Designing an antibody against a YcgL domain

This site on the YcgL domain-containing protein CMD83_09455, from Gammaproteobacteria, poses a problem of mixed chemistry. Its beta strands carry aliphatic and aromatic side chains, with acidic and basic ones close by. A binder has to cover nonpolar surface while supplying partners for any polar groups it shields from water.

The target sequence is: MSPIVCNVFKGNRKADTYLYVDKREGIARVPPELLGLMGELELALTFVLTPDRTLAREDPAVVVANIETTGYHLQLPPVDEQGQPDR

The binder is an antibody Fv, which starts as: VH: EVQLVQSGAEVKKPGSSVKVSCKASGGTINDNPMSWVRQAPGQGLEWMGGIVHRFGYINYAQKFQGRVTITADESTSTAYMELSSLRSEDTAVYYCARLVERVGPGGNSIVSWGQGTLVTVSS VL: NFMLTQPHSVSESPGKTVTISCTRSSGSIRDNNLYWYQQRPGSAPTTVIYRYSYRPSGVPDRFSGSIDSSSNSASLTISGLKTEDEADYYCQSDDDSNELWVFGGGTKLTVL

Computed backbone of the complex, before any changes:
Amino acid sequence: MSPIVCNVFKGNRKADTYLYVDKREGIARVPPELLGLMGELELALTFVLTPDRTLAREDPAVVVANIETTGYHLQLPPVDEQGQPDR
Amino acid sequence: EVQLVQSGAEVKKPGSSVKVSCKASGGTINDNPMSWVRQAPGQGLEWMGGIVHRFGYINYAQKFQGRVTITADESTSTAYMELSSLRSEDTAVYYCARLVERVGPGGNSIVSWGQGTLVTVSS
Amino acid sequence: NFMLTQPHSVSESPGKTVTISCTRSSGSIRDNNLYWYQQRPGSAPTTVIYRYSYRPSGVPDRFSGSIDSSSNSASLTISGLKTEDEADYYCQSDDDSNELWVFGGGTKLTVL
Repeated sequence: MSPIVCNVFKGNRKADTYLYVDKREGIARVPPELLGLMGELELALTFVLTPDRTLAREDPAVVVANIETTGYHLQLPPVDEQGQPDR
Repeated sequence: EVQLVQSGAEVKKPGSSVKVSCKASGGTINDNPMSWVRQAPGQGLEWMGGIVHRFGYINYAQKFQGRVTITADESTSTAYMELSSLRSEDTAVYYCARLVERVGPGGNSIVSWGQGTLVTVSS
Repeated sequence: NFMLTQPHSVSESPGKTVTISCTRSSGSIRDNNLYWYQQRPGSAPTTVIYRYSYRPSGVPDRFSGSIDSSSNSASLTISGLKTEDEADYYCQSDDDSNELWVFGGGTKLTVL
């Protein structure tokens, strides 16, 4: 099991939406369209991520898998009890 | 651009606790690292701990583990640092600091500092 | 964990140039952003260099930053020294947790 040094970005165009990447690779595999939707990125958090690390809203194993396979993980805003986006 | 305004100076007795506030005006603190740093008279800057509130991510310097609690209140854009079991060597100016790191071409980064809060611990 | 080591003091005459070093004990200096702060007596620190070598708006261009990977160190260079530059200077970085900070011990700059 290999740890990832993870950067978590917030964009100024999408509230409560976070983009997780491997710090070394950065945003290289993030689709340009997604970057455009997010706007200007601010770094919210840098941390060492493992599949067993506790995260507030995300399954760390899923985050690791997405970063490894796709190059990023997108955390969307919470949904209500009916599964509808909170916007 | 965000300004950090801290609570006023305090005089405390040994064994008591102090809670210092740090309010951000002109912005939020939830998605940014907020650190607490102290400086004893004539000494350097000493990191105490930090929080990224949105992610529930909190770390404390080992020296303060068990005595320090860092929290934030999203609704008031205010961070707090509470130090318990105070000793005379805890006499210091306590600062909050907020990190903003922007990414991409022309990206800018800055650490904003609060004005400091003098805490004096004396018998 | 790592340490950042700075000289305790430096001094130089007005108009001259000084360089303040900041050496990282473990991990590569270029892997984690490094900041320089100026602190005048009685005041809060202010940022003079971010991300190794960039100046915030309002910081004179006579302040510059650099890194040297071979010595695993960063440097703050102040040219054309002015008496107003007399202050304490701190470097700061992290260890892959941007809410977990490490400061150098600080350097007192005297301008005489």

All structures and binding outcomes here are computed predictions, not measurements. Binder residues are marked HC (heavy chain) or LC (light chain), and numbering is sequential along each chain, without a standard antibody scheme. Each mutant is made from the best design so far and compared with it, and a mutation is carried forward only where stated.

1. What happens to affinity for the target when HC F55A is introduced? Predicted affinity falls sharply. In CDR-H2, HC F55 rests against target V8, Y18, A44 and L45, a largely hydrophobic patch. The mutant cannot be placed on the target with confidence, but a methyl group probably leaves bare much of the surface that the ring covers.

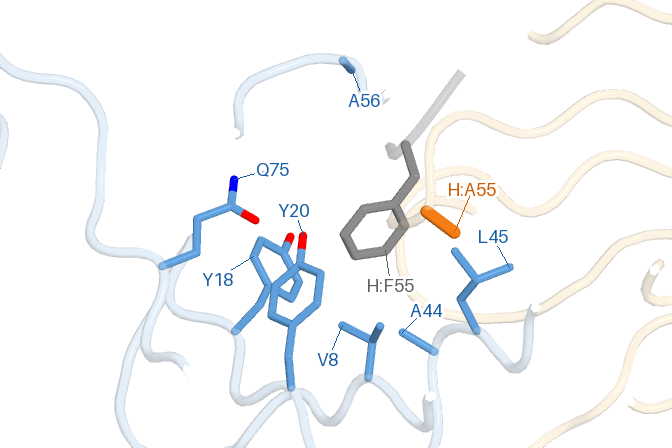
HC F55A is overlaid on the earlier pose, with the old side chain in gray, the new one in orange, and target residues including V8, Y18, A44 and L45 in blue. Throughout, dashed lines are the polar contacts of just the one model drawn; some don't hold up in repeat predictions, and the text doesn't count them.

2. If we introduce HC F55W, does binding go down? Yes, predicted binding drops, though less than with alanine. Tryptophan offers the same patch a larger aromatic ring, yet no reliable bound arrangement emerges. Since both a smaller and a larger side chain lose ground, the patch seems to select for shape as well as hydrophobicity.

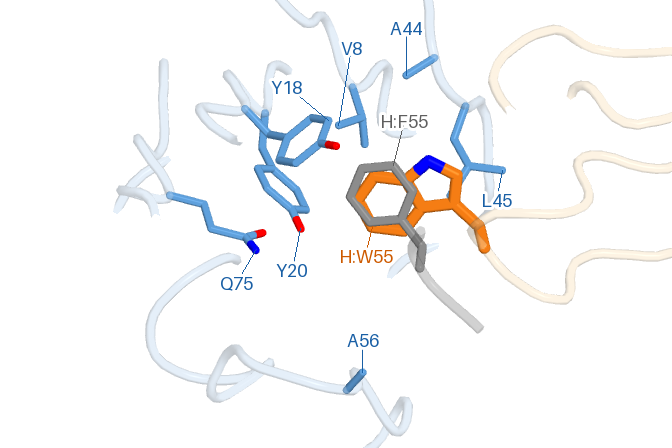
HC F55W is shown with target V8, Y18, A44 and L45.

3. Where does the HC D31F mutant stand relative to the best design so far? It falls behind in predicted binding. HC D31, in CDR-H1, lies against target K10 and Y18, forming a salt bridge with the lysine and a hydrogen bond with the tyrosine. The mutant's placement is uncertain, but a phenyl ring can supply neither polar interaction, which likely accounts for the loss.

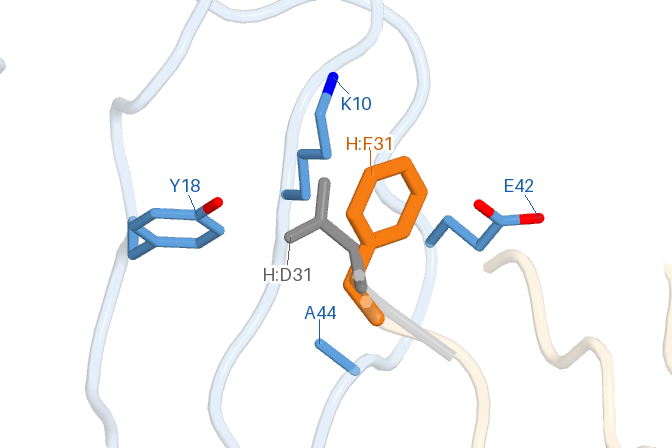
HC D31F is shown with target K10, Y18, E42 and A44.

4. What happens to affinity with HC R54I? Predicted affinity rises, and the mutation is carried forward. This CDR-H2 arginine pairs with target D16 and both touches and hydrogen-bonds to target Y18, but it also sits near the positive charge of target R57. Isoleucine makes nonpolar contact with target Y18 and R57, so relief from repulsion plausibly outweighs the lost polar bonds. Neighbors shift too: HC N32 gains a hydrogen bond to target K10, and HC F55 a backbone hydrogen bond with target A56. Against that, HC V52 eases away from target L45, HC R102 loses its salt bridge to target E42, and HC D31 comes near the like-charged target D16.

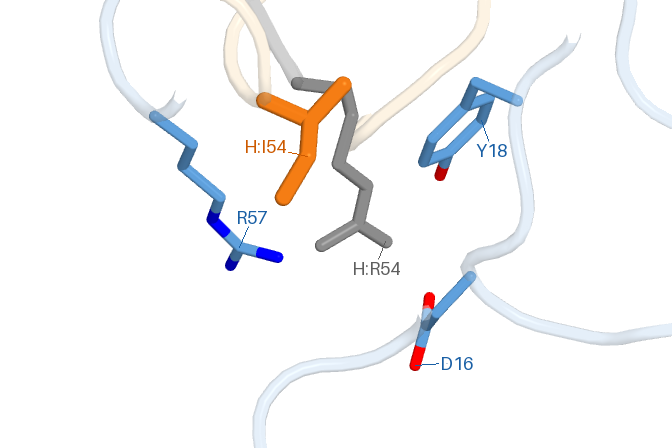
HC R54I is shown with target D16, Y18 and R57.

5. If we introduce HC Y57D, does binding go down? Yes, predicted binding drops steeply. HC Y57 extends the hydrophobic face of CDR-H2 over target L45 and F47. The mutant has no dependable pose, but aspartate is short and charged, so it presumably gives up that coverage and is costly to bury there.

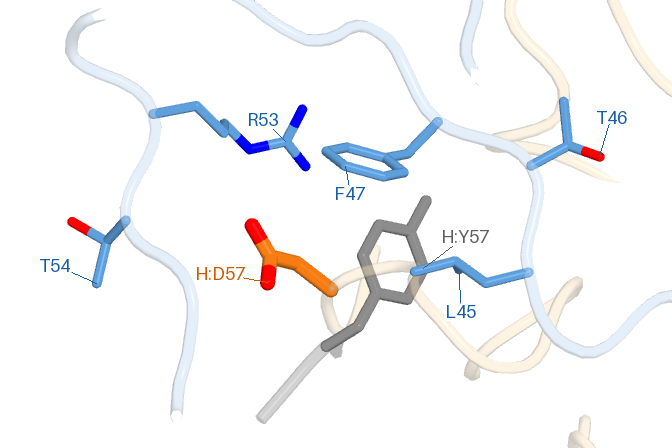
HC Y57D is overlaid on the earlier pose beside target L45, T46, F47 and R53.

6. Where does HC V52L stand against the best design so far? It is far behind in predicted binding. This CDR-H2 valine only grazes target A44 and L45, and with leucine the complex is no longer modelled with confidence. A light contact need not mean spare room: the longer side chain may crowd the target or its own loop.

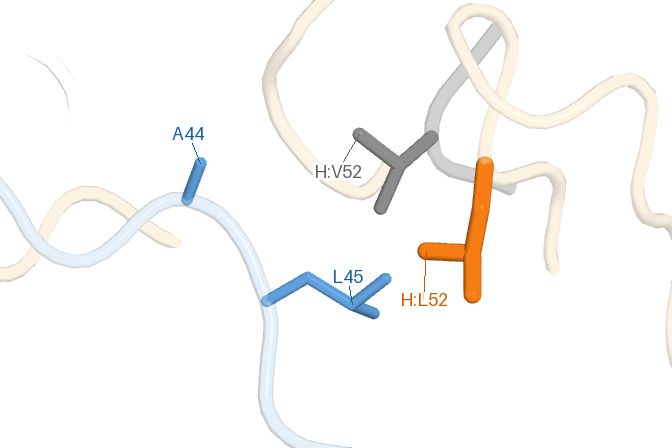
HC V52L is shown with target A44 and L45.

7. What happens to affinity when LC L100A is introduced? Predicted affinity rises greatly, and the mutation is carried forward. Neither leucine nor alanine at this CDR-L3 position keeps in contact with the target. Next door, LC E99 comes to rest against target V48, while LC D31 loses a backbone hydrogen bond to target K23. These changes hardly explain so large a gain, though a smaller side chain might let the loop settle more favorably.

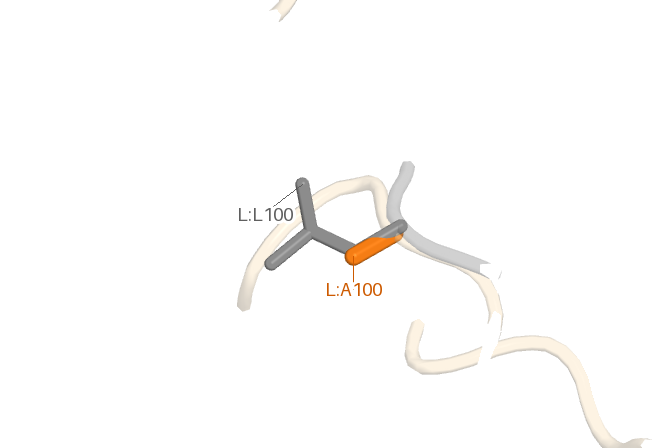
LC L100A is shown with no target residue close enough to draw.

8. If we introduce HC F55Y, does binding go down? Yes, predicted binding drops sharply. HC F55 still covers target V8, Y18, A44 and L45 and shares a backbone hydrogen bond with target A56, whereas the mutant finds no convincing pose. Tyrosine adds only a hydroxyl, which may lack either room or a polar partner. Taken with alanine and tryptophan, this suggests a close fit around phenylalanine.

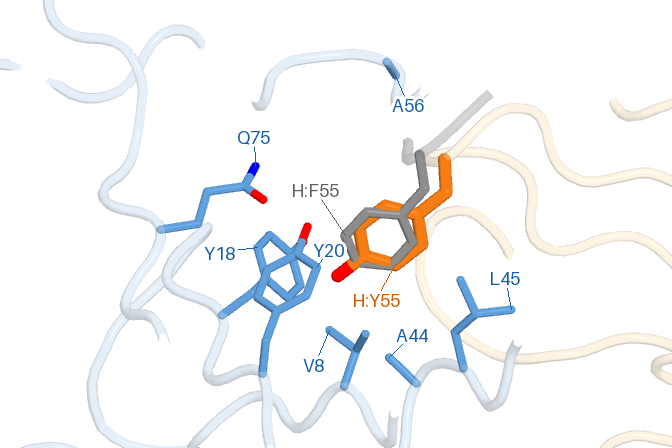
HC F55Y is shown with target V8, Y18, A44, L45 and A56.

9. Where does HC E101P stand relative to the best design so far? Its predicted binding is far weaker. In CDR-H3, both glutamate and proline touch target L43 and share a backbone hydrogen bond with it, so the local contacts do not explain the loss. Elsewhere, HC N32 loses a hydrogen bond to target E42, although LC D31 regains its bond to target K23 and LC D96 meets target T46. The glutamate may help organize the surrounding loops.

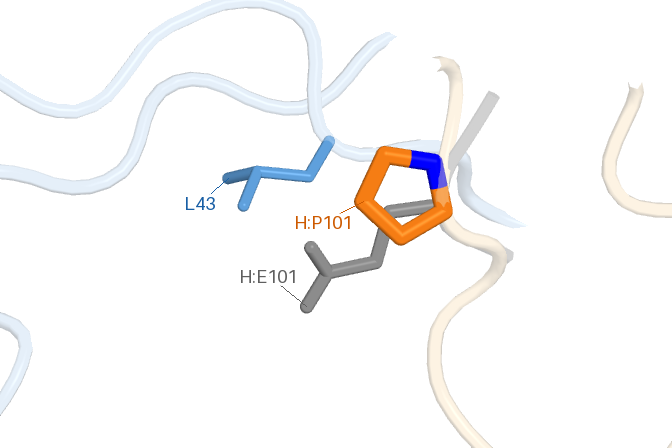
HC E101P is shown with target L43.

10. What happens to affinity with HC N30P? Predicted affinity falls. This CDR-H1 position has no lasting contact with the target before or after, and the loss comes despite a new salt bridge between HC R98 and target E42. The contacts offer no explanation, but asparagine may support a loop shape that suits its neighbors, HC D31 and HC N32.

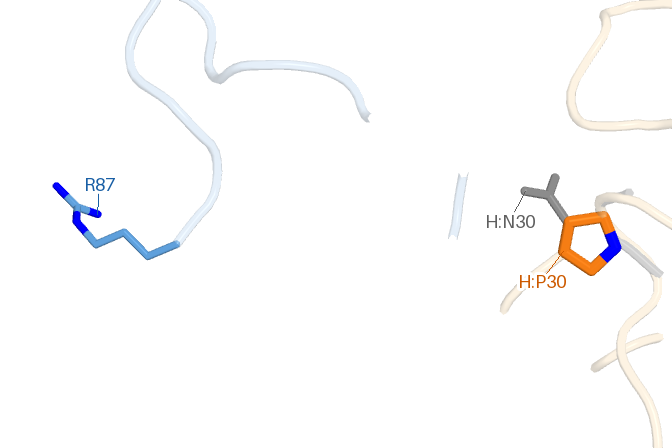
HC N30P is shown with target R87.

11. If we introduce LC S97L, does binding go down? No, predicted binding holds about steady, and serine stays. In CDR-L3, serine brushes target V48, while leucine brushes target V5 and V48, probably burying too little surface to matter. HC R102 recovers its salt bridge with target E42, without evident net benefit.

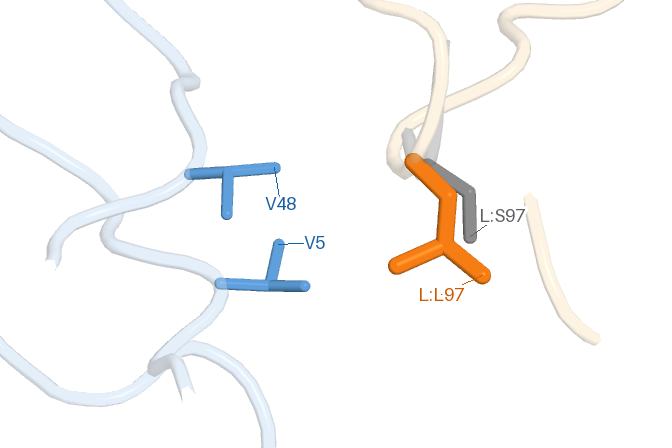
LC S97L is shown with target V5 and V48.

12. Where does HC N30S stand against the best design so far? It trails in predicted binding. Like asparagine, serine makes no persistent target contact, and the return of the salt bridge from HC R102 to target E42 does not rescue it. Because serine and proline both lose, the cause may be the absence of asparagine more than anything peculiar to proline.

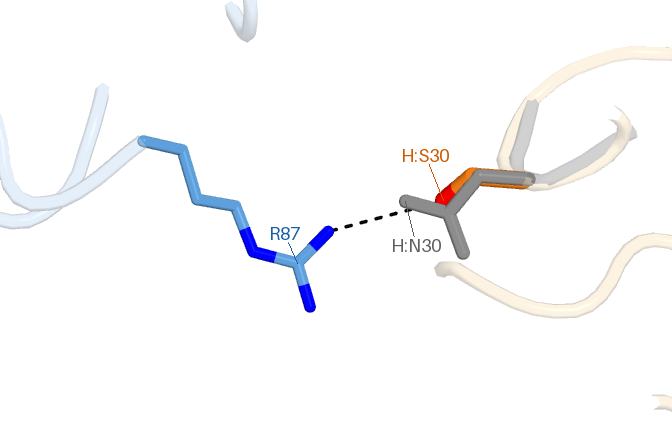
HC N30S is shown with target R87.

13. What happens to affinity when LC D96E is introduced? Predicted affinity falls. This CDR-L3 aspartate sits against target V5 and forms a salt bridge with target K23, and glutamate keeps neither contact. LC E99 also leaves target V48. New contacts from LC N98 to target K23 and T46, and from HC V103 to target E42, apparently fail to compensate. The charge is unchanged, so the extra methylene probably puts the carboxylate out of position.

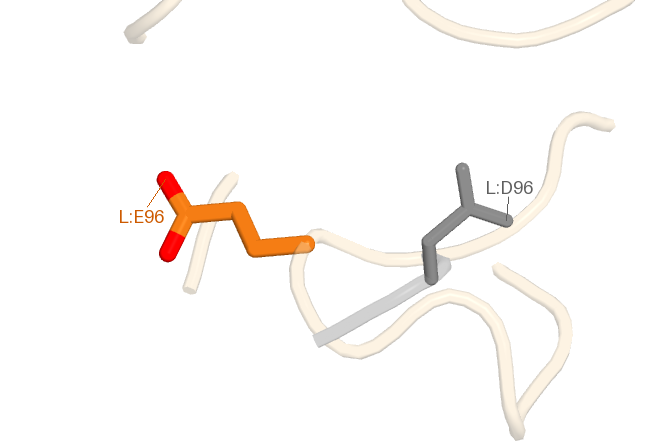
LC D96E is shown with the old binder overlaid on the new pose and no target residue close enough to draw.

14. If we introduce LC D94Y, does binding go down? No, predicted binding goes up, and the mutation is carried forward. Aspartate at this CDR-L3 position has no regular partner on the target. Tyrosine reaches target T46, lying against it and hydrogen-bonding to its backbone, so a long ring with a polar tip seems well suited to the gap. The salt bridge from HC R102 to target E42 and the backbone hydrogen bond from LC D31 to target K23 also return, and may contribute.

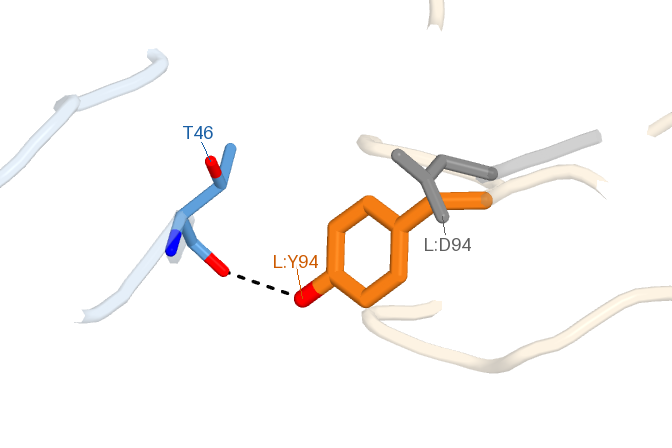
LC D94Y is shown with target T46.

15. Where does HC E101K stand relative to the best design so far? It lands far behind in predicted binding. Lysine preserves the contact and backbone hydrogen bond with target L43, but target E42 loses its hydrogen bond to HC N32 and its salt bridge to HC R102. Proline also costs the HC N32 bond, which suggests that glutamate indirectly supports this polar network.

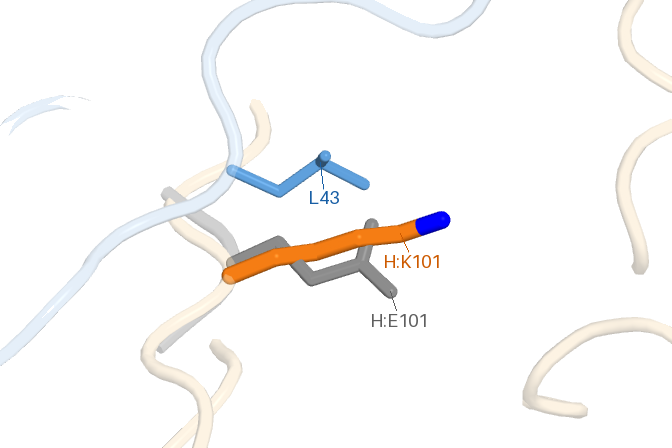
HC E101K is shown with target L43.

16. What happens to affinity with HC G106D? Predicted affinity holds roughly steady, and glycine stays. Neither residue at this CDR-H3 position engages the target, so the added charge probably remains in water. HC Y57 slips off target F47 at no clear cost.

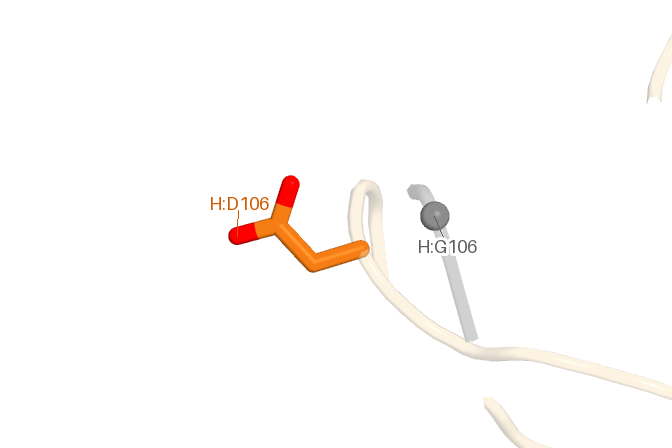
HC G106D is shown with no target residue close enough to draw.

17. If we introduce HC I58T, does binding go down? No, predicted binding is about the same, and isoleucine stays. Although it lies in CDR-H2, this position makes no sustained target contact with either side chain, which may explain its tolerance. HC Y57 again parts from target F47, hinting that this particular contact is dispensable.

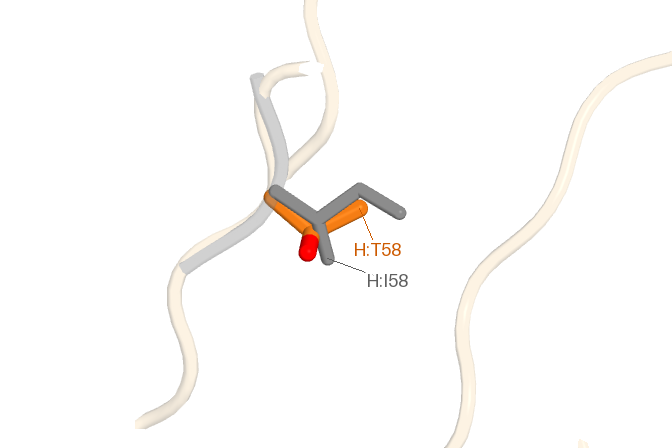
HC I58T is shown with no target residue close enough to draw.

18. Where does HC R102K stand against the best design so far? It is about level in predicted binding, and arginine stays. This CDR-H3 arginine forms a salt bridge with target E42. Lysine keeps the bridge and also lies against that glutamate, so either positive side chain appears to serve.

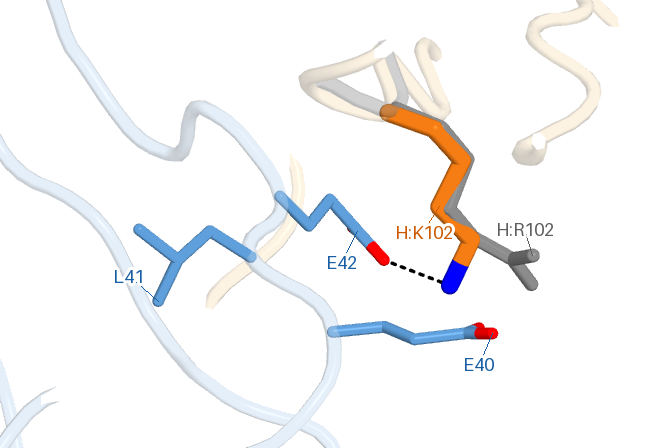
HC R102K is shown with target E40, L41 and E42.

The best design overall carries HC R54I, LC L100A and LC D94Y. Its interface is modelled with confidence, and it is predicted to bind far better than the start.

Its sequence is: VH: EVQLVQSGAEVKKPGSSVKVSCKASGGTINDNPMSWVRQAPGQGLEWMGGIVHIFGYINYAQKFQGRVTITADESTSTAYMELSSLRSEDTAVYYCARLVERVGPGGNSIVSWGQGTLVTVSS VL: NFMLTQPHSVSESPGKTVTISCTRSSGSIRDNNLYWYQQRPGSAPTTVIYRYSYRPSGVPDRFSGSIDSSSNSASLTISGLKTEDEADYYCQSYDDSNEAWVFGGGTKLTVL

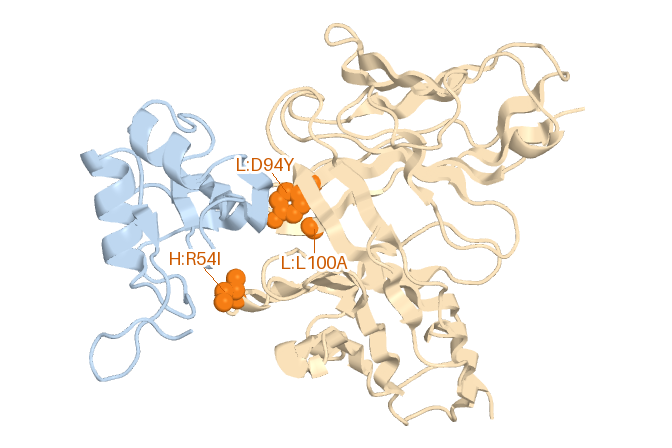
The whole final complex is shown with the target in pale blue, the binder in pale orange, and the side chains changed by HC R54I, LC L100A and LC D94Y as orange spheres.

What does this target want from a binder? The predictions favor a closely fitted hydrophobic CDR-H2: HC F55 over target V8, Y18, A44 and L45, aromatic HC Y57 beside target L45, compact HC V52, and nonpolar HC I54 against target Y18. Alongside it, HC E101 and HC V103 pair their backbones with target L43 and L41, and glutamate is strongly preferred to proline or lysine at HC 101.

Around that core, they favor well-placed charges: aspartate at HC 31 for target K10, aspartate at LC 96 for target K23, and either arginine or lysine at HC 102 for target E42. In CDR-L3 they favor a tyrosine at LC 94 to reach target T46 and a small side chain at LC 100. That position and HC 30, where asparagine is preferred, matter without steadily touching the target.

The predictions argue against resizing the ring at HC 55 or giving it a hydroxyl, lengthening HC 52 or LC 96, putting an acid at HC 57, and placing positive charge near target R57. They also caution against trusting an added salt bridge alone, since several mutants gain one to target E42 with no gain in predicted binding.